The target was an archaeal ribosomal protein eL8/eL30/eS12/Gadd45 domain-containing protein.

Target sequence: MSKLIAKIVRNAMASNSCRIGSREVLKDINSAKLIICSRSVSRDVVERLRSNGNSSAYIYTIDKNSMELGRLCGKPFRISIISVMDVSKEDLDALIAEAKTEGSKEGGAFINQ

Starting nanobody, numbered sequentially along the chain: QVQLVESGGGSVQAGGSLRLSCAASGYTDDNYLMAWFRQAPGKGDERVAVIIPSSGYTNYADSVKGRFTISQDNAKNTVYLQMNSLKPEDTALYYCASWDVINIFDNTPNWGQGTQVTVSS

A model of the two together, with the target as the first chain:
Amino acid sequence: MSKLIAKIVRNAMASNSCRIGSREVLKDINSAKLIICSRSVSRDVVERLRSNGNSSAYIYTIDKNSMELGRLCGKPFRISIISVMDVSKEDLDALIAEAKTEGSKEGGAFINQ
Amino acid sequence: QVQLVESGGGSVQAGGSLRLSCAASGYTDDNYLMAWFRQAPGKGDERVAVIIPSSGYTNYADSVKGRFTISQDNAKNTVYLQMNSLKPEDTALYYCASWDVINIFDNTPNWGQGTQVTVSS
Repeated sequence: MSKLIAKIVRNAMASNSCRIGSREVLKDINSAKLIICSRSVSRDVVERLRSNGNSSAYIYTIDKNSMELGRLCGKPFRISIISVMDVSKEDLDALIAEAKTEGSKEGGAFINQ
Repeated sequence: QVQLVESGGGSVQAGGSLRLSCAASGYTDDNYLMAWFRQAPGKGDERVAVIIPSSGYTNYADSVKGRFTISQDNAKNTVYLQMNSLKPEDTALYYCASWDVINIFDNTPNWGQGTQVTVSS
């Protein structure tokens, strides 16, 4: 899971197709295909992202704090929320399949466990 | 709510074929993921194949690649597992599961009851 996320984010950063921080993510939310949240982001914030406008983005909560997520993204600073506008269908589907079928808290997303 | 009914299990000789079906009811759209799992005697569960009907994404366990094919009939909300070139080690209880792919907070799957597959040498 972490290798797949790092690949997606690195490609998006190389093509300037990501946004960092809640304000920038919300500003361009209708263009997002994937939104990655650190585990410290509250459920209320995630629900607000989901209900905002016409977004069809997949929202993934990774089991990492903001420092760890920043490091995963190759950045020396904290990242709580990052959105990705350019991700392959195959990579996105692989992420969804692994997030659903592994049934663990590793890699985030499972709040009702 | 969502209910899954498996069918198509049975006994075959090695080298034979079977086609399993997993019929889903209670879905209002195609925003779900389906998977086949199997449990062999004395072993843990193995994820055999995964499909996302809305995108056509599929993935397989290495043990079944090239022999098994997962497919769908969107009109019937039914997912199939075509199992070819069956081996005795494919003997297991096969069961399907489904997830809502939109709700990131609900990873509780809906399970079927399972259908037995027995492959004799």

All structures and binding changes described here were computed, not measured in the lab.

The first variant was S55T/I102G. The binder's Ser55, in CDR2, had hydrogen-bonded to the target's Asp93, while Ile102, in CDR3, only grazed the target's Arg50. With the pair introduced, predicted affinity rose, and this became the working design. Thr55 kept the hydrogen bond, added another from its backbone to the target's Lys89, and packed against both residues. Gly102 remained peripheral, and the binder's Phe37, Val50 and Asn107 gained contacts. Either threonine's extra methyl group or glycine's flexibility could have helped.

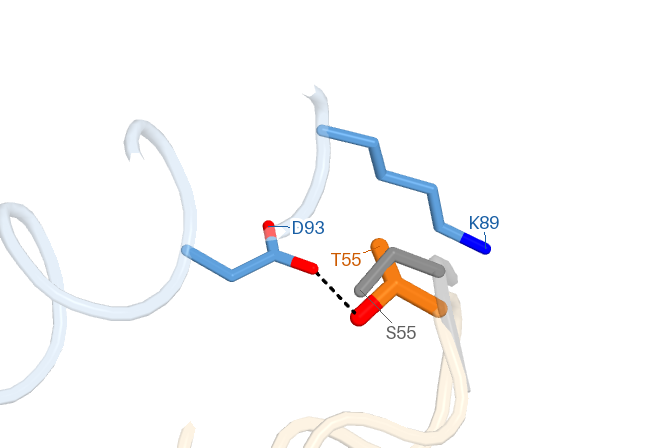
S55T beside the target's Lys89 and Asp93, with the old side chain in gray, the new one in orange and target residues in blue. In every panel, a dashed line is a polar contact in that particular model; a bond that most other predictions lack is treated as absent in the text.

L33H/N103D changed Leu33 in CDR1, which lay against the target's Ala97, and Asn103 in CDR3, whose backbone hydrogen-bonded to the target's Lys100. Modelled binding worsened sharply, and no reliable pose emerged. A polar imidazole may sit poorly against alanine's methyl group, although neither substitution was tested alone.

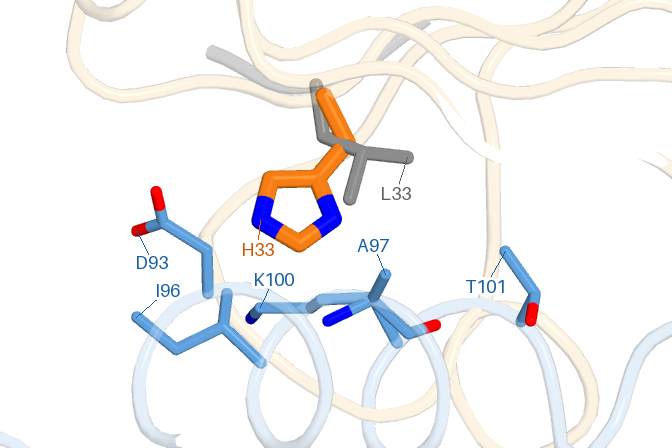
L33H overlaid on the earlier pose, near the target's Ile96, Ala97 and Lys100.

I104E put a charge in place of a CDR3 isoleucine that packed against Tyr58 and Ile59 on a target strand. The result was predicted to bind about as well as the working design, and was not kept. Glu104 touched the target's Val46 and Ile59 and formed a salt bridge with Arg50, while the binder's Asn107 lost its contact with Lys100. The new charge pair plausibly just offset the lost packing.

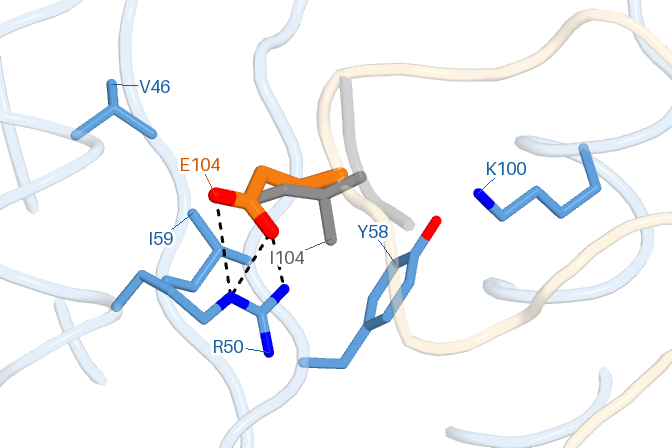
I104E among the target's Val46, Arg50, Tyr58 and Ile59.

F105N removed a CDR3 aromatic ring that rested on the target's Arg43, Val46 and Glu47. With this substitution, computed affinity fell. Asn105 hydrogen-bonded to the target's Arg50, and the backbone of the binder's Asp106 bonded to Lys100. In this pose, those polar contacts apparently could not replace the surface that the ring had covered.

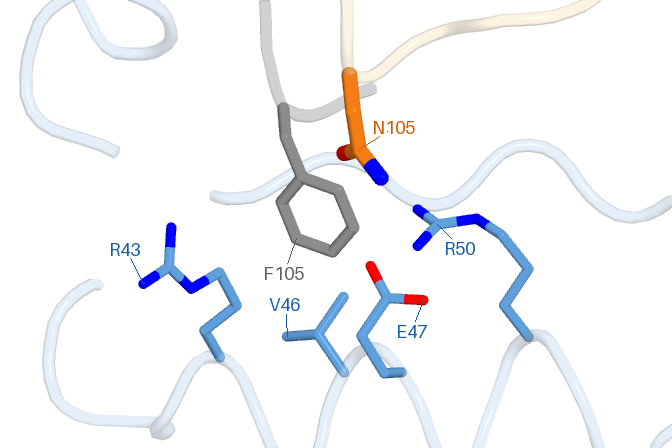
F105N with the target's Arg43, Val46, Glu47 and Arg50.

V101T/N103D/I104L/F105N altered much of CDR3. Val101 had touched the target's Ile96, Asn103 had bonded through its backbone to Lys100, Ile104 had packed on Tyr58 and Ile59, and Phe105 on Arg43, Val46 and Glu47. Predicted binding improved, and the variant became the working design.

The pose shifted. Thr101 stayed on Ile96, and Asp103 kept the backbone bond while adding a salt bridge to Arg50. Leu104 bridged the target's Tyr58, Tyr60 and Ile96, and Asn105 lay against Tyr60 and Thr61, hydrogen-bonding to the latter's backbone. Elsewhere, the binder's Leu33 reached Ile96, while its Arg47 lost a salt bridge to Glu98. No single substitution could be credited, but asparagine, unfavorable alone, seemed to fit once the loop lay along the strand, whose backbone offered a partner for its amide.

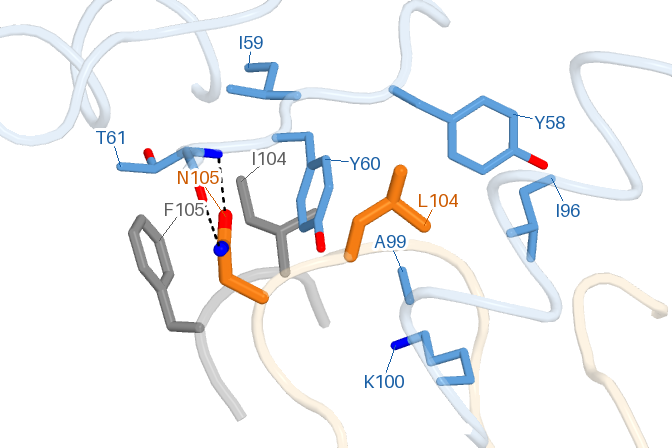
I104L/F105N beside the target's Tyr58, Ile59, Tyr60, Thr61 and Ile96.

T55S restored the original serine where threonine packed against the target's Lys89 and Asp93 and hydrogen-bonded to Asp93. The model made this a roughly equivalent binder, and Thr55 was retained. Ser55 lost the packing but bonded to Asp93 and, through its backbone, to Lys89. The shared hydroxyl therefore seemed to matter more than the methyl group.

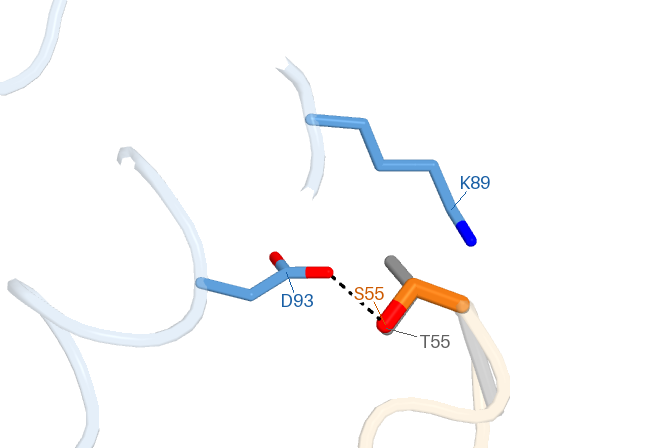
T55S next to the target's Lys89 and Asp93.

I52V/S54R changed two CDR2 residues: Ile52, which packed on the target's Asp93 and Ile96, and Ser54, which had no stable contact. With both introduced, predicted affinity dropped. Arg54 gained a hydrogen bond to the target's Tyr58, but Val52 no longer reached Ile96, and the binder's Leu33 traded Ile96 for Lys100. Uncovering this hydrophobic residue may have cost more than the new bond returned.

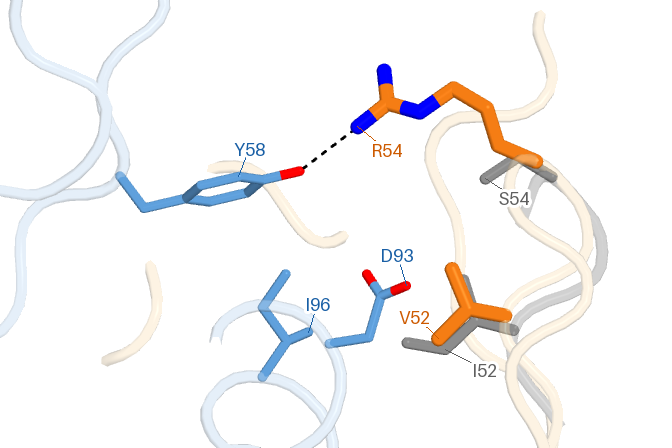
I52V/S54R with the target's Tyr58, Asp93 and Ile96.

N107D placed a carboxylate where a CDR3 asparagine lay against the target's Lys100. Binding was computed to worsen. Asp107 touched the target's Lys100 and Gly103, and the binder's Trp111 gained contacts with the target's Ala109 and Ile111. Despite the neighboring lysine, no salt bridge appeared, so the charge may have lost contact with water without compensation.

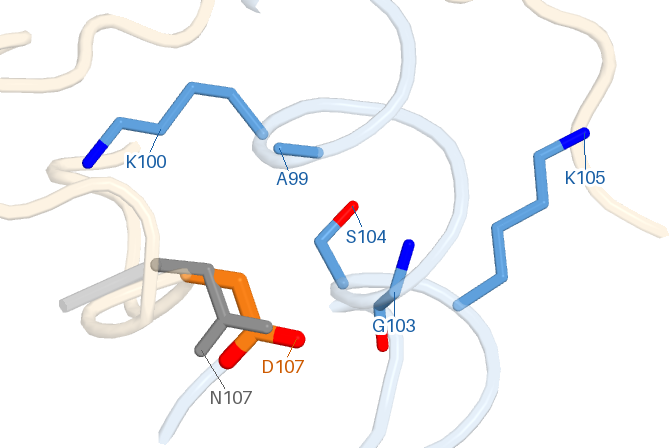
N107D near the target's Lys100 and Gly103.

T55W exchanged the small hydroxyl-bearing residue beside the target's Lys89 and Asp93 for tryptophan. Relative to the working design, this made a much poorer predicted binder, with no dependable pose. Since both serine and threonine had been accommodated, the indole was probably too bulky against the helix, and it also lacked their hydroxyl for Asp93.

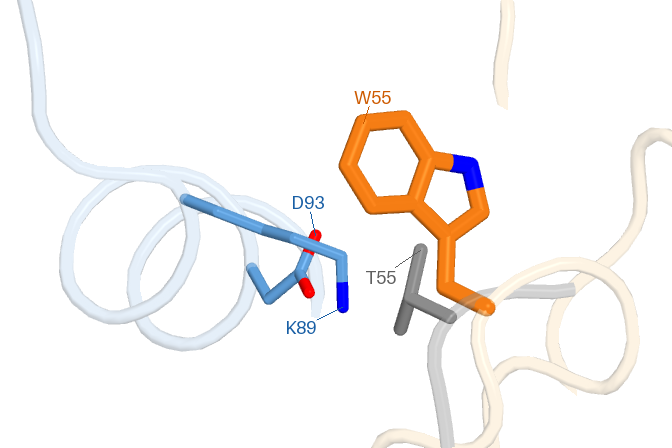
T55W beside the target's Lys89 and Asp93.

Y57I/N107D replaced Tyr57 in CDR2, which covered the target's Asp93 and Ala94, along with Asn107 at Lys100. Modelled affinity fell steeply, and the binder could not be placed with confidence. N107D alone had done less harm, which pointed to the loss of the tyrosine as the larger problem.

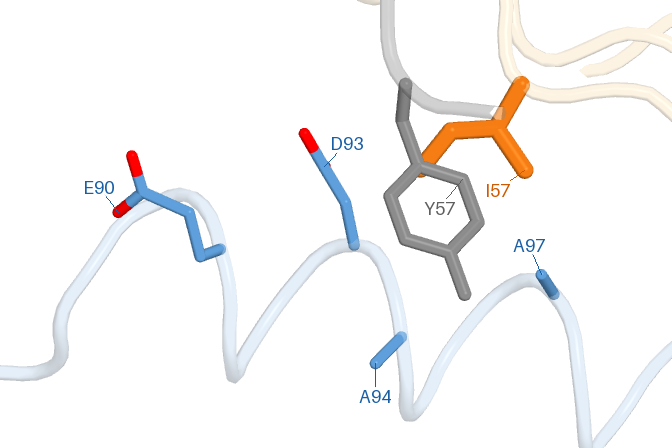
Y57I with the target's Glu90, Asp93, Ala94 and Ala97.

W99Y/N107D paired the same aspartate with a change at Trp99 in CDR3, which packed on the target's Lys100 and Thr101 and hydrogen-bonded to the Lys100 backbone. Predicted binding worsened. Tyr99 kept the packing but bonded to the target's Ser104 instead, and Asp107 stayed against Lys100. Losing the bond to the lysine backbone may have contributed, but N107D was already unfavorable, so tyrosine's own effect remained unclear.

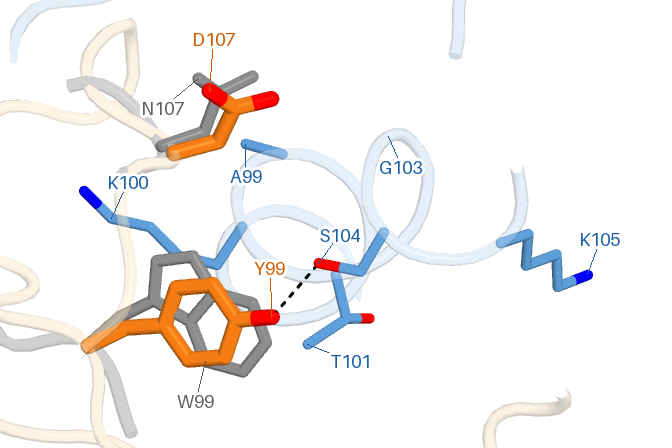
W99Y/N107D around the target's Lys100, Thr101 and Ser104.

Y57I on its own removed the ring lying over the target's Asp93 and Ala94. The variant was expected to bind far more poorly than the working design, and it yielded no trustworthy pose. This substitution was thus sufficient for a large predicted loss. Alanine leaves a shallow patch on a helix, which a broad, flat ring can probably cover better than a short, branched side chain.

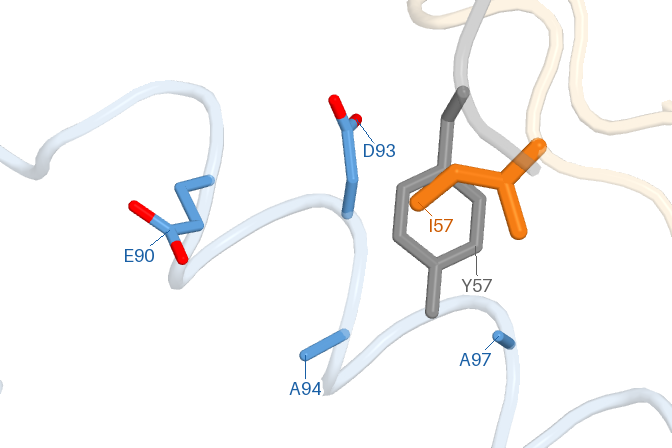
Y57I against the target's Glu90, Asp93, Ala94 and Ala97.

L104I/D106Y changed Leu104, seated on the target's Tyr58, Tyr60 and Ile96, and Asp106, whose backbone bonded to Lys100. With these introduced, computed affinity fell markedly. Yet both new residues kept their predecessors' contacts. The binder's Asn107 lost Lys100 and its Phe37 gained the target's Phe110, changes that hardly explained so large a drop. Altered branching at 104 or the exchange of charge for bulk at 106 might have strained the loop.

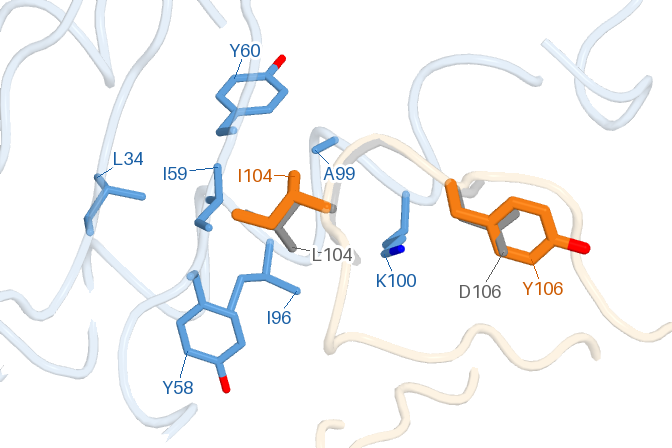
L104I/D106Y near the target's Tyr58, Tyr60, Ile96 and Lys100.

I52V alone shortened by one carbon the side chain that packed on the target's Asp93 and Ile96. Binding was predicted to weaken. Val52 only brushed Asp93 and missed Ile96, and the binder's Leu33 again exchanged Ile96 for Lys100. The earlier decline therefore had not required Arg54, and isoleucine's extra reach appeared necessary to cover Ile96.

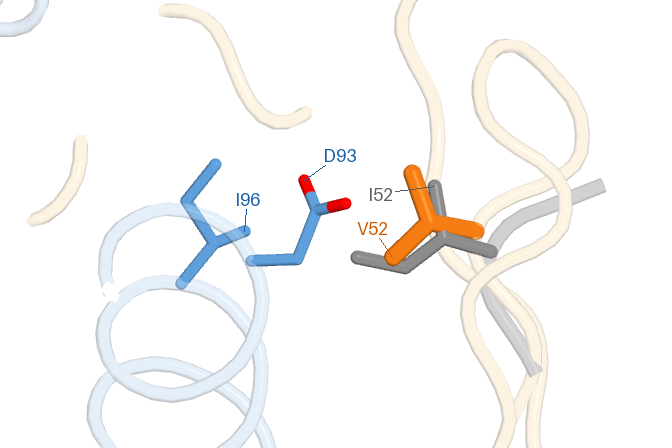
I52V beside the target's Asp93 and Ile96.

L33V/Y57W/D103Y/L104F touched all three CDRs. Leu33 had packed on the target's Ile96 and Ala97, Tyr57 on Asp93 and Ala94, and Leu104 on Tyr58, Tyr60 and Ile96, while Asp103 had engaged Arg50 and Lys100. The combination made a far poorer modelled binder, without a credible pose. Three enlarged side chains may have crowded the interface, and the charge pair with Arg50 was no longer possible, but the causes could not be separated.

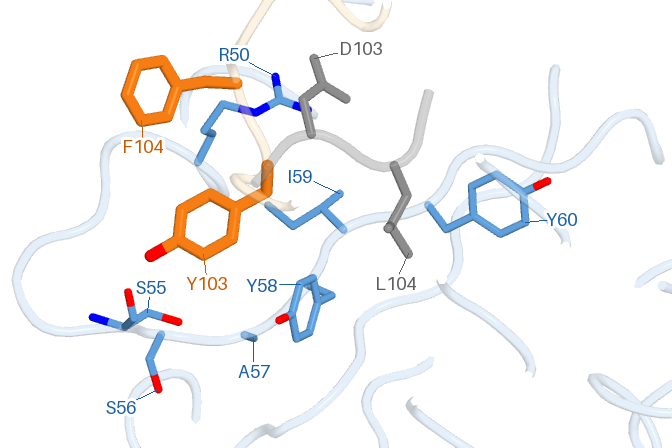
L104F/D103Y overlaid on the earlier pose, near the target's Arg50, Tyr58, Ile59 and Tyr60.

L33V by itself trimmed the CDR1 leucine lying on the target's Ile96 and Ala97. With valine introduced, predicted affinity rose, and this became the working design. Val33 packed on the target's Lys100, and the binder's Val50 gained a contact with Thr101. Leu33 had also touched Lys100 in the less favorable I52V variants, so that contact alone was an unlikely explanation. Perhaps the smaller hydrophobic residue let the helix settle closer while Ile52 still covered Ile96.

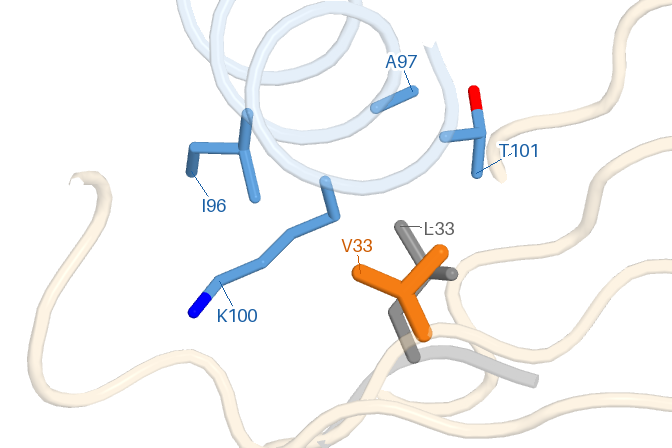
L33V among the target's Ile96, Ala97, Lys100 and Thr101.

I52R/D100I/D103Y/T108S replaced Ile52, which packed on the target's Asp93 and Ile96, and three CDR3 residues. Asp100 and Asp103 had both bonded through their backbones to Lys100, while Thr108 had no lasting contact. Computed binding worsened greatly, and no pose could be trusted. A long, charged arginine may have been ill suited to covering Ile96, and removing the aspartates may have disturbed the loop, though none of these substitutions was isolated.

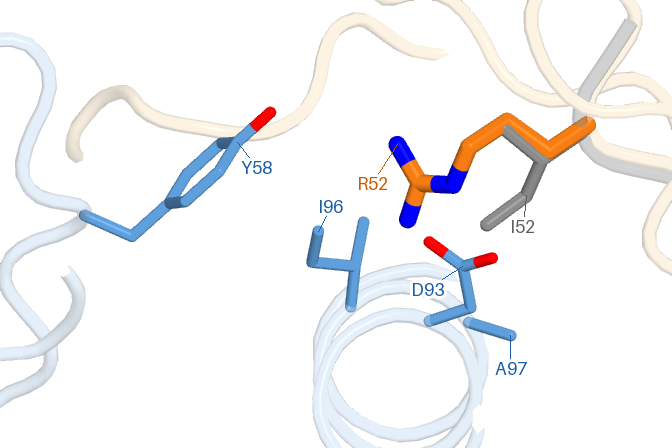
I52R overlaid on the earlier pose, with the target's Tyr58, Asp93, Ile96 and Ala97.

The best design overall carried L33V/S55T/V101T/I102G/N103D/I104L/F105N. It was predicted to bind far better than the starting nanobody, with moderate confidence in the modelled interface.

Final sequence: QVQLVESGGGSVQAGGSLRLSCAASGYTDDNYVMAWFRQAPGKGDERVAVIIPSTGYTNYADSVKGRFTISQDNAKNTVYLQMNSLKPEDTALYYCASWDTGDLNDNTPNWGQGTQVTVSS

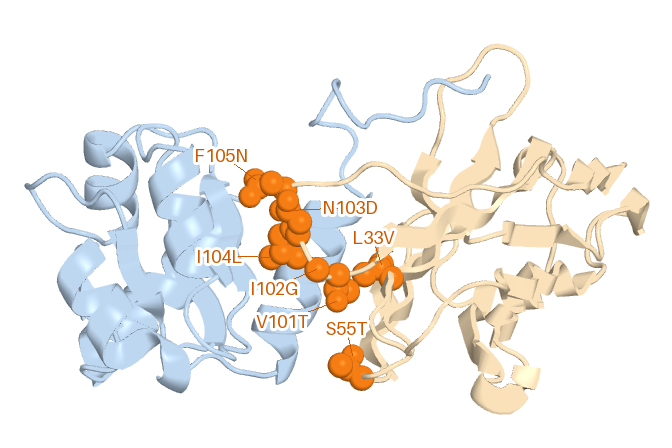
The whole final complex, with the target in pale blue, the binder in pale orange and side chains that differ from the start as orange spheres.

The predictions favored a binder that covered the target's helix from Lys89 to Thr101 and reached across to the strand from Tyr58 to Thr61. Along the helix, they favored a small hydroxyl-bearing residue at binder position 55 for Asp93, tyrosine at 57 over Asp93, Ala94 and Ala97, isoleucine at 52 to reach Ile96, and a compact valine at 33. The target's Lys100 was a hub, held by the binder's Trp99, the backbones of residues 100, 103 and 106, and a neutral Asn107. On the strand, the favored arrangement placed Leu104 against Tyr58 and Tyr60, with Asn105 bonding to the Thr61 backbone, a pairing that arose only when several CDR3 residues changed together. The binder's Phe37, Tyr95, Trp99, Pro109 and Trp111 also gathered around the target's Phe110, though the value of that cluster was not tested directly.

The predictions disfavored tryptophan at binder position 55, isoleucine at 57, valine at 52 and aspartate at 107. Variants carrying histidine at 33, arginine at 52 or tyrosine at 103 or 106 also fared badly, always alongside other substitutions. Overall, the models favored close-fitting side chains and backbone hydrogen bonds over added bulk or charge.